Scientist: Here are the two chains we're discussing.
Target, a DUF5689 domain-containing protein from Bacteroidota: MKKLWFAGLLLAAIGSACKKDVHTAPASYIEASINGVRVQFDTLVTALVDSSVQLIELSAYKGVPGMDTLIYSGGYQQTLSDFILLRIGYAHGNPVAAGARSDTALLRKDLALLYYGQYLNFTNQPNYDIYLDYPFSQVKATVTSVANNVIQGTFQGTIFAQSNTNNSVVIKDGRFRVKL
Binder, a 66-residue minibinder, as it starts: SEAEEIAELLRAIKGDPLLFDTIVLKILDEYSDDIEKLEVVKDVAKEAGAEKNEELVERKIKEIKS

Computed backbone of the complex, before any changes:
């Protein structure tokens, strides 16, 4: 099961690896303080629309020196670093709109979900400890701008390891700027 | 039954939390008035330890009954 989830992120990574390396500012990124440490997720920054559930998935990895070695070892393209994933809801039949969102919203347009993948080790398949939303997570996100094919905003929350719900990451001062 | 098929699907994917979340959200949209199916989804979410999904489904059920 974790393989299917990772495979989806891997496909997004392949698409990003072909970018022209255009250095026009500003570049796409996701960043946050994770348990008090500021982390930049500026590698393979991707926005994917999942219209089956009216979510836009914003994802990125930490910078990984030697990214170009992932596809050539063992015949798999694997991203060997922590990742962050933010799912932003929108109304059926409408573009994503600015506004506040939370993980307790019943309306899709008001929903946000937050995930963090902690890379554990490398094998034939990447191993991640996945942190995800819990009833007490209080995930909040605000879309501050959707303009010029770029979505921007902020996020925060406390999320818990699927492997052991006593393990958590506190995510504060999250910011994103992602080209759609 | 369709309820049994939904339960089997969720059990099969419980180790993939992103997919599990996606399927639960889809069920909440497609079966928004079907308490029987929603009760099954709630029970499977509880069984899977997916407390957030269990809570979301329970809130939907309460909304229908109110």
Where does the binder sit on the target?

Colleague: Mostly on neighbouring strands and the loops beside them. Two binder helices do the work. On helix 2, P17 packs against the target's I130 and Q162, L18 against W5, L85 and Y115, and L25 against R108 and L111. Around them, D21 hydrogen-bonds to Y115, T22 to R87, and D29 forms a salt bridge with R108. On helix 4, E51 and K52 lie over the target's loop at D133, Y134 and P135, while R59 reaches the loop at T104 and L106. Keep in mind that these structures, and every change in binding we discuss, are a computer model's predictions; nobody has observed them in an experiment.

Scientist: Start with P17G, at the beginning of helix 2. What happens to that mutant?

Colleague: The predicted effect is strongly negative, so P17 stays. In the starting design, proline packs on the target's I130 and Q162. With glycine, the model no longer settles on a trustworthy placement, so there are no new contacts to compare. A likely reason is that glycine has no side chain to cover those two residues.

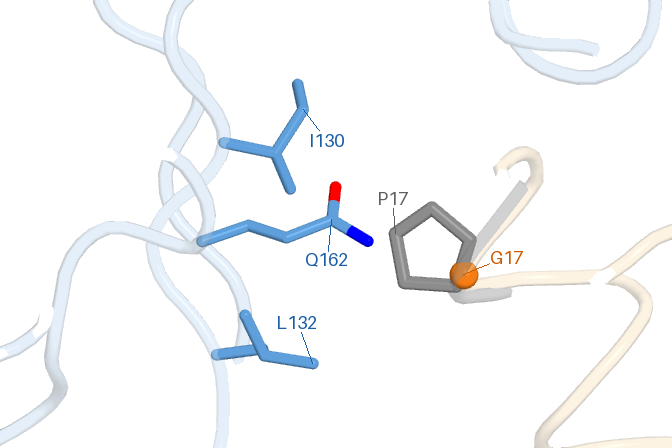
Close-up of P17G, with the old side chain in gray, the new one in orange and target residues I130, L132 and Q162 in blue; the variant is laid onto the earlier design's pose. Only one of the repeated predictions is pictured each time, with dashes for its possible hydrogen bonds; the text counts only contacts that most of the models share.

Scientist: Next is E63R, near the end of helix 4. Does reversing the charge matter there?

Colleague: It is predicted to weaken binding by a wide margin, and the substitution is dropped. E63 has only a marginal contact with the target's L106, and the arginine version has no reliable pose. The lost contact is too small to explain much. One possibility lies within the binder: R59 is one helical turn away, so the substitution puts two positive charges near each other.

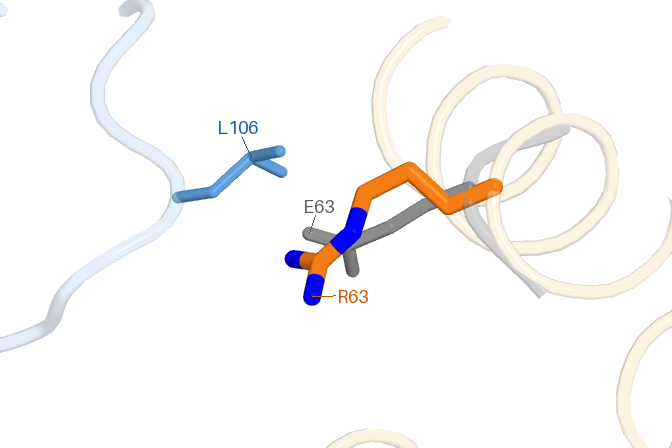
Close-up of E63R beside target residue L106, with the variant laid onto the earlier design's pose.

Scientist: And L18V, in the middle of the helix 2 contact?

Colleague: The modelled interaction gets much stronger, so L18V is carried forward. The leucine packs on the target's W5, L85 and Y115, and its backbone hydrogen-bonds to R87. Valine keeps L85 and Y115 but loses W5 and that backbone bond. Elsewhere, the binder's K52 gains a salt bridge with the target's D133. Perhaps the smaller side chain lets the binder settle where K52 can pair with that aspartate.

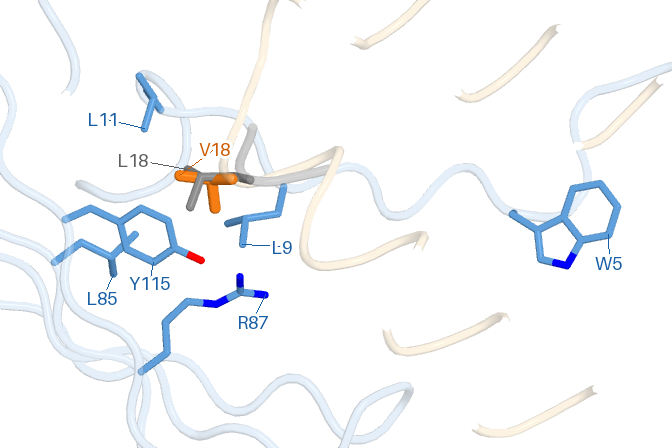
Close-up of L18V with target residues W5, L9, L11, L85, R87 and Y115.

Scientist: With V18 in place, what about E51N, at the start of helix 4?

Colleague: The predicted effect is strongly negative, and E51 is kept. Glutamate packs against the target's Y134 and P135; the asparagine mutant gives no dependable pose. Asparagine is shorter, so it probably covers less of that tyrosine and proline. Its loss of charge could matter too, but the contacts show no charged partner for E51.

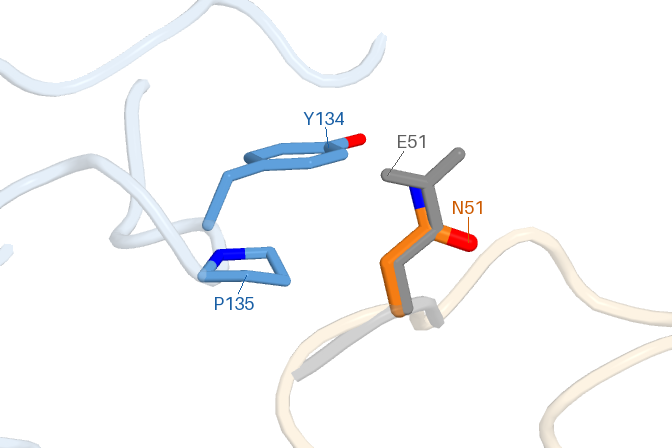
Close-up of E51N with target residues Y134 and P135, the variant laid onto the earlier design's pose.

Scientist: Then E2F, close to the start of helix 1. Is that residue even near the target?

Colleague: Not near enough for a steady contact, either before or after the substitution. Still, it is predicted to strengthen binding, by a plain margin, and F2 joins V18 in the best design so far. The new contacts appear far along the chain, where the binder's R59 now packs on T104 and E63 on L106. Any benefit from phenylalanine must be indirect, and the contacts don't say how it arises.

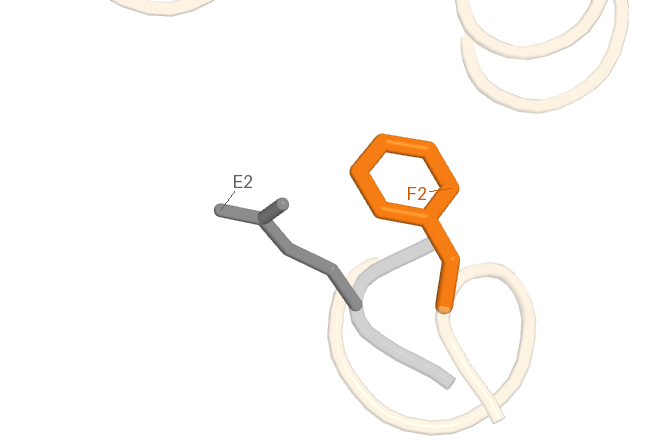
Close-up of E2F, with the old binder laid onto the new pose; no target residue is close enough to be drawn.

Scientist: A12L is also in helix 1. What does the larger side chain do?

Colleague: It is predicted to weaken binding severely, so A12 remains. The alanine makes no steady contact with the target, and the leucine mutant has no confident placement, so no lost contact accounts for the drop. The extra bulk may simply not fit where a small alanine does.

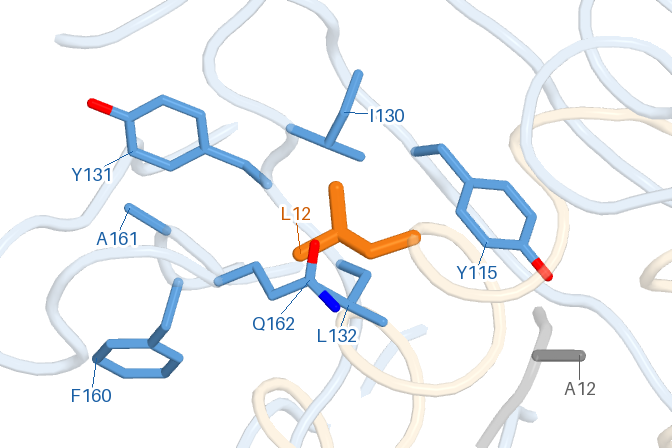
Close-up of A12L with target residues Y115, I130, Y131, L132, F160, A161 and Q162, the variant laid onto the earlier design's pose.

Scientist: D29E keeps the negative charge on helix 2. How does that mutant fare?

Colleague: Badly: the modelled interaction gets much weaker, and D29 stays. The aspartate forms a salt bridge with the target's R108. Glutamate could in principle do the same, yet the model finds no convincing pose for it. The two differ by one carbon in length, so the site seems to be sensitive to size as well as charge.

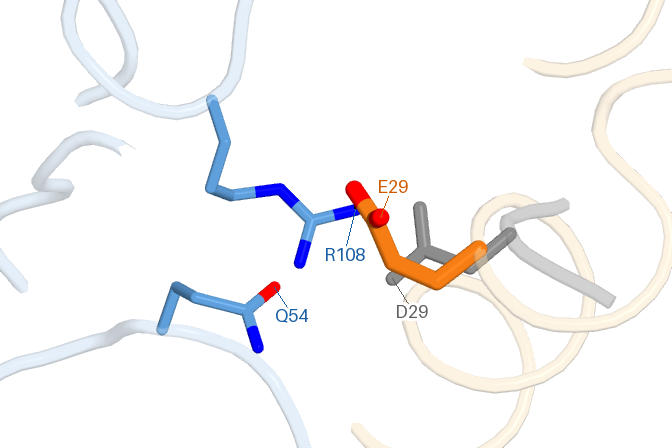
Close-up of D29E with target residues Q54 and R108.

Scientist: And D29A, which removes the charge altogether?

Colleague: Again the predicted effect is strongly negative, and the best design so far is unchanged. Alanine can't form a salt bridge with the target's R108, and this mutant has no reliable pose either. The likely cost is an arginine left without its partner.

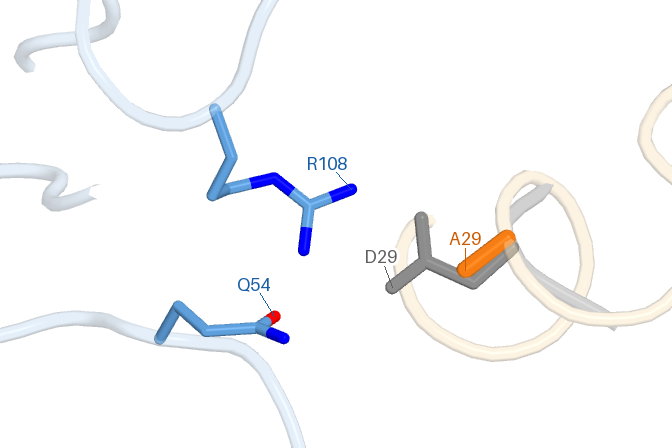
Close-up of D29A with target residues Q54 and R108, the variant laid onto the earlier design's pose.

Scientist: What if V18L puts the original leucine back, now with F2 present?

Colleague: It is predicted to weaken binding by a large margin, so V18 stays. In the best design so far, valine packs on the target's L85, R87 and Y115. Leucine keeps L85 and Y115 and recovers the backbone hydrogen bond to R87. The binder's R59 also gains a hydrogen bond to T104, and L56 packs there. However, K52 loses its salt bridge with D133. That pairing appears with valine and disappears with leucine in both comparisons, so it may be worth more than the bonds gained.

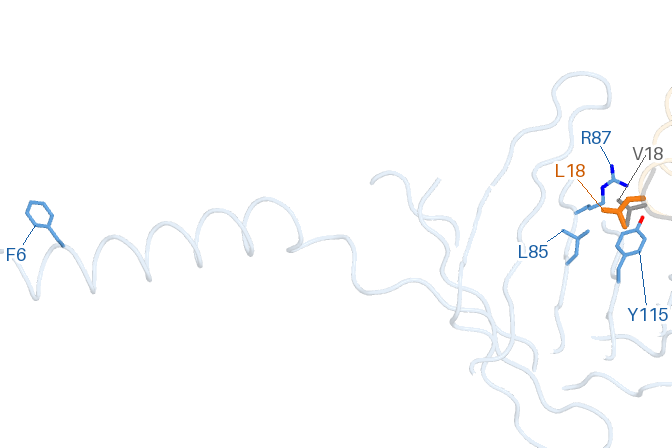
Close-up of V18L with target residues F6, L85, R87 and Y115.

Scientist: P17G was first made in the starting design. What does it do alongside V18 and F2?

Colleague: The same as before: the predicted effect is strongly negative, and P17 is retained. Proline still packs on the target's I130 and Q162 in this background, and glycine again leaves the model without a settled pose. The loss of side-chain cover remains the simplest explanation, and the two other substitutions don't compensate for it.

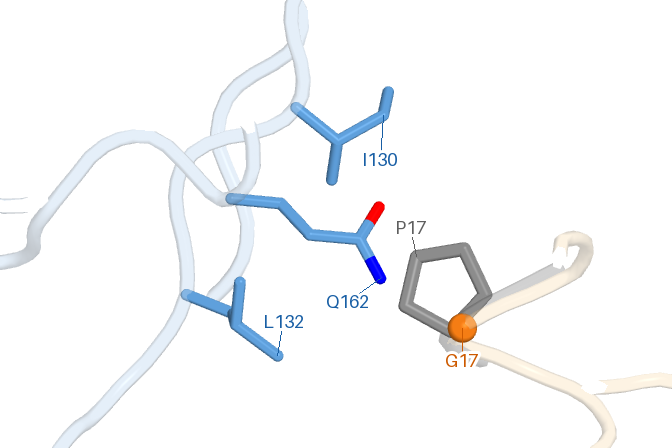
Close-up of P17G in the later background, with target residues I130, L132 and Q162 and the variant laid onto the earlier design's pose.

Scientist: Now E55M, on helix 4. Does a greasy side chain help there?

Colleague: The predicted effect is essentially neutral, so E55M is not carried forward. Glutamate only grazes the target's P135, whereas methionine packs on it properly. That is a sensible match of nonpolar surfaces, but the extra contact doesn't turn into a predicted gain. This spot is probably too near the edge of the interface to count for much.

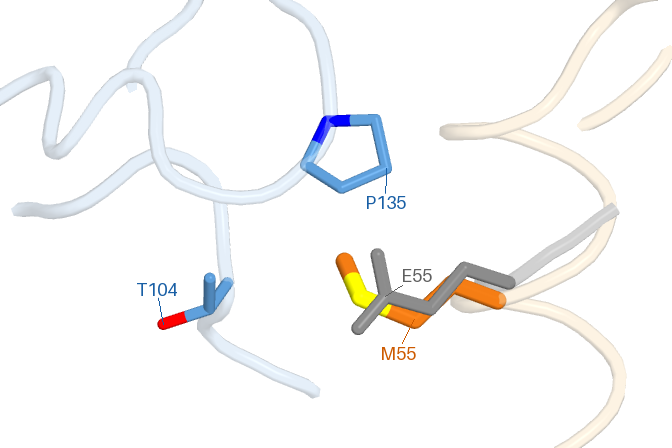
Close-up of E55M with target residues T104 and P135.

Scientist: R59Q, further along the same helix, swaps arginine for a neutral side chain. What follows?

Colleague: The modelled interaction gets much weaker, and R59 is kept. The arginine side chain hydrogen-bonds to the backbone of the target's T104 and packs on T104 and L106. Glutamine keeps only L106, the binder's pose shifts, and E63 loses its own packing on L106. Glutamine is shorter, which may be why it no longer holds on to T104.

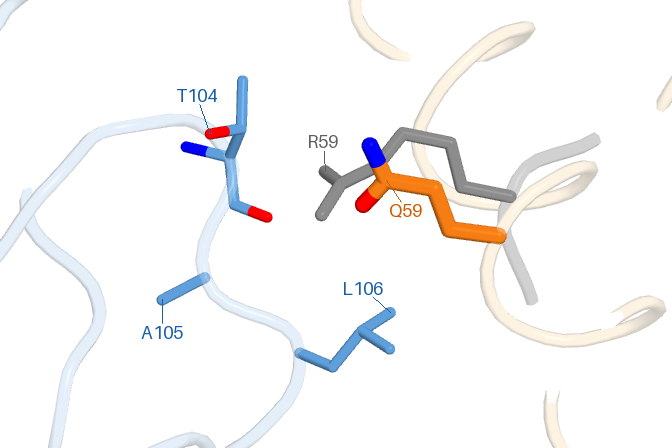
Close-up of R59Q with target residues T104, A105 and L106.

Scientist: T22D would put a negative charge near the target's R87. How does it turn out?

Colleague: It is predicted to weaken binding by a large margin, so T22 stays. Threonine packs on the target's V53 and hydrogen-bonds to R87. Aspartate keeps V53 and does form a salt bridge with R87, but it also sits close to the target's D50, another negative charge. That repulsion could offset the new salt bridge. Small gains elsewhere, such as P17 packing on L132, don't rescue the mutant.

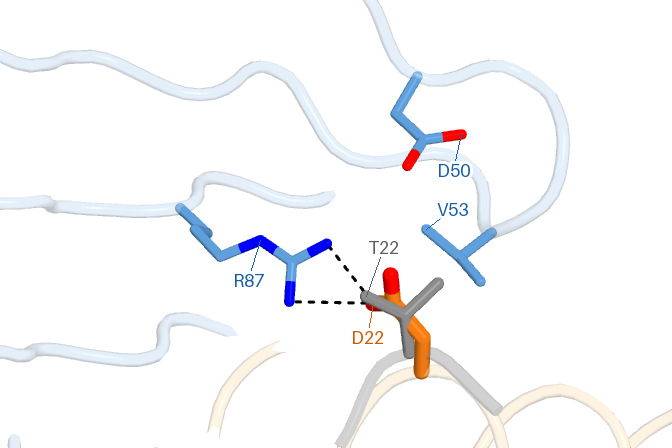
Close-up of T22D with target residues D50, V53 and R87.

Scientist: L19H is next door to V18. Does that residue touch the target?

Colleague: No, neither leucine nor histidine makes a steady contact. Even so, the predicted effect is strongly negative, and L19 remains. The only listed change is that the binder's D21 is no longer close to the target's D133, which should ease a repulsion if anything. The contacts therefore don't explain the loss.

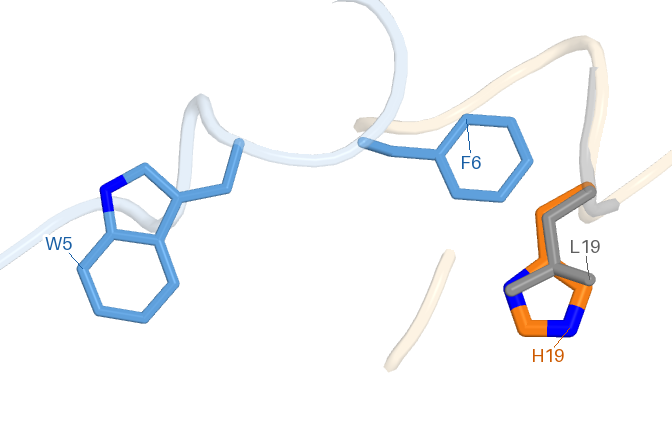
Close-up of L19H with target residues W5 and F6.

Scientist: Valine does well at 18. What about L25V, two turns further along helix 2?

Colleague: There the same swap is predicted to weaken binding greatly, and L25 is kept. Leucine packs on the target's R108 and L111, while the valine mutant has no trustworthy pose. Valine is smaller, so it probably fills the space over those residues less well.

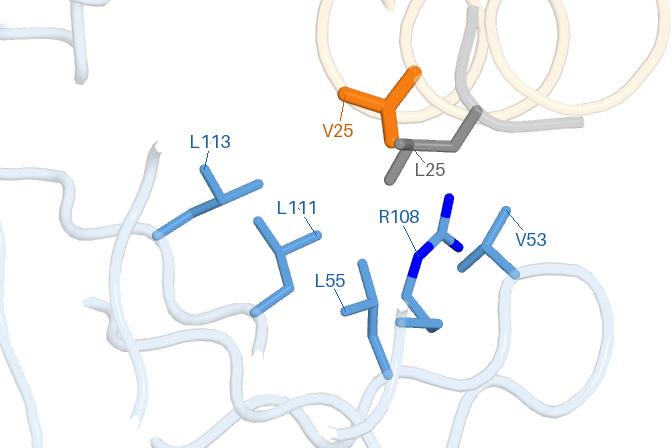
Close-up of L25V with target residues V53, L55, R108, L111 and L113.

Scientist: So which design comes out on top?

Colleague: The starting binder with L18V + E2F. It is predicted to bind far more strongly than the starting design, and its modelled interface is confident.
Final binder: SFAEEIAELLRAIKGDPVLFDTIVLKILDEYSDDIEKLEVVKDVAKEAGAEKNEELVERKIKEIKS

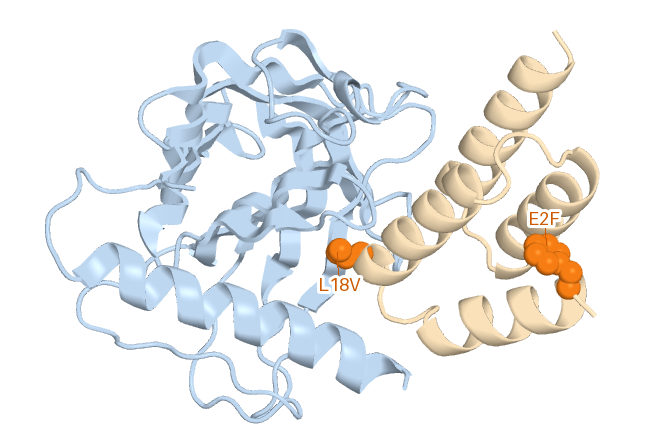
The whole final complex, with the target in pale blue, the binder in pale orange and the side chains that differ from the start shown as orange spheres.

Scientist: What does this target want from a binder, then?

Colleague: The predictions favor a helix 2 that fits closely. Keep proline at 17, over I130 and Q162. At 18, choose valine over leucine; at 25, choose leucine over valine. So the right nonpolar size depends on the position. Position 29 needs aspartate for R108, since neither glutamate nor alanine replaces it. Threonine suits 22, where R87 invites a negative charge but D50 lies close by.

On helix 4, keep arginine at 59 for T104 and L106, and glutamate at 51 against P135. Glutamate also beats arginine at 63, though its contact is small. A lysine at 52 can pair with D133; that looks useful, but no substitution tests it directly. Position 55 tolerates methionine without a clear benefit.

Avoid judging a residue by its target contacts alone. A12 and L19 have no steady ones, yet the substitutions tried there are predicted to be costly, while F2 helps for reasons the contacts don't reveal.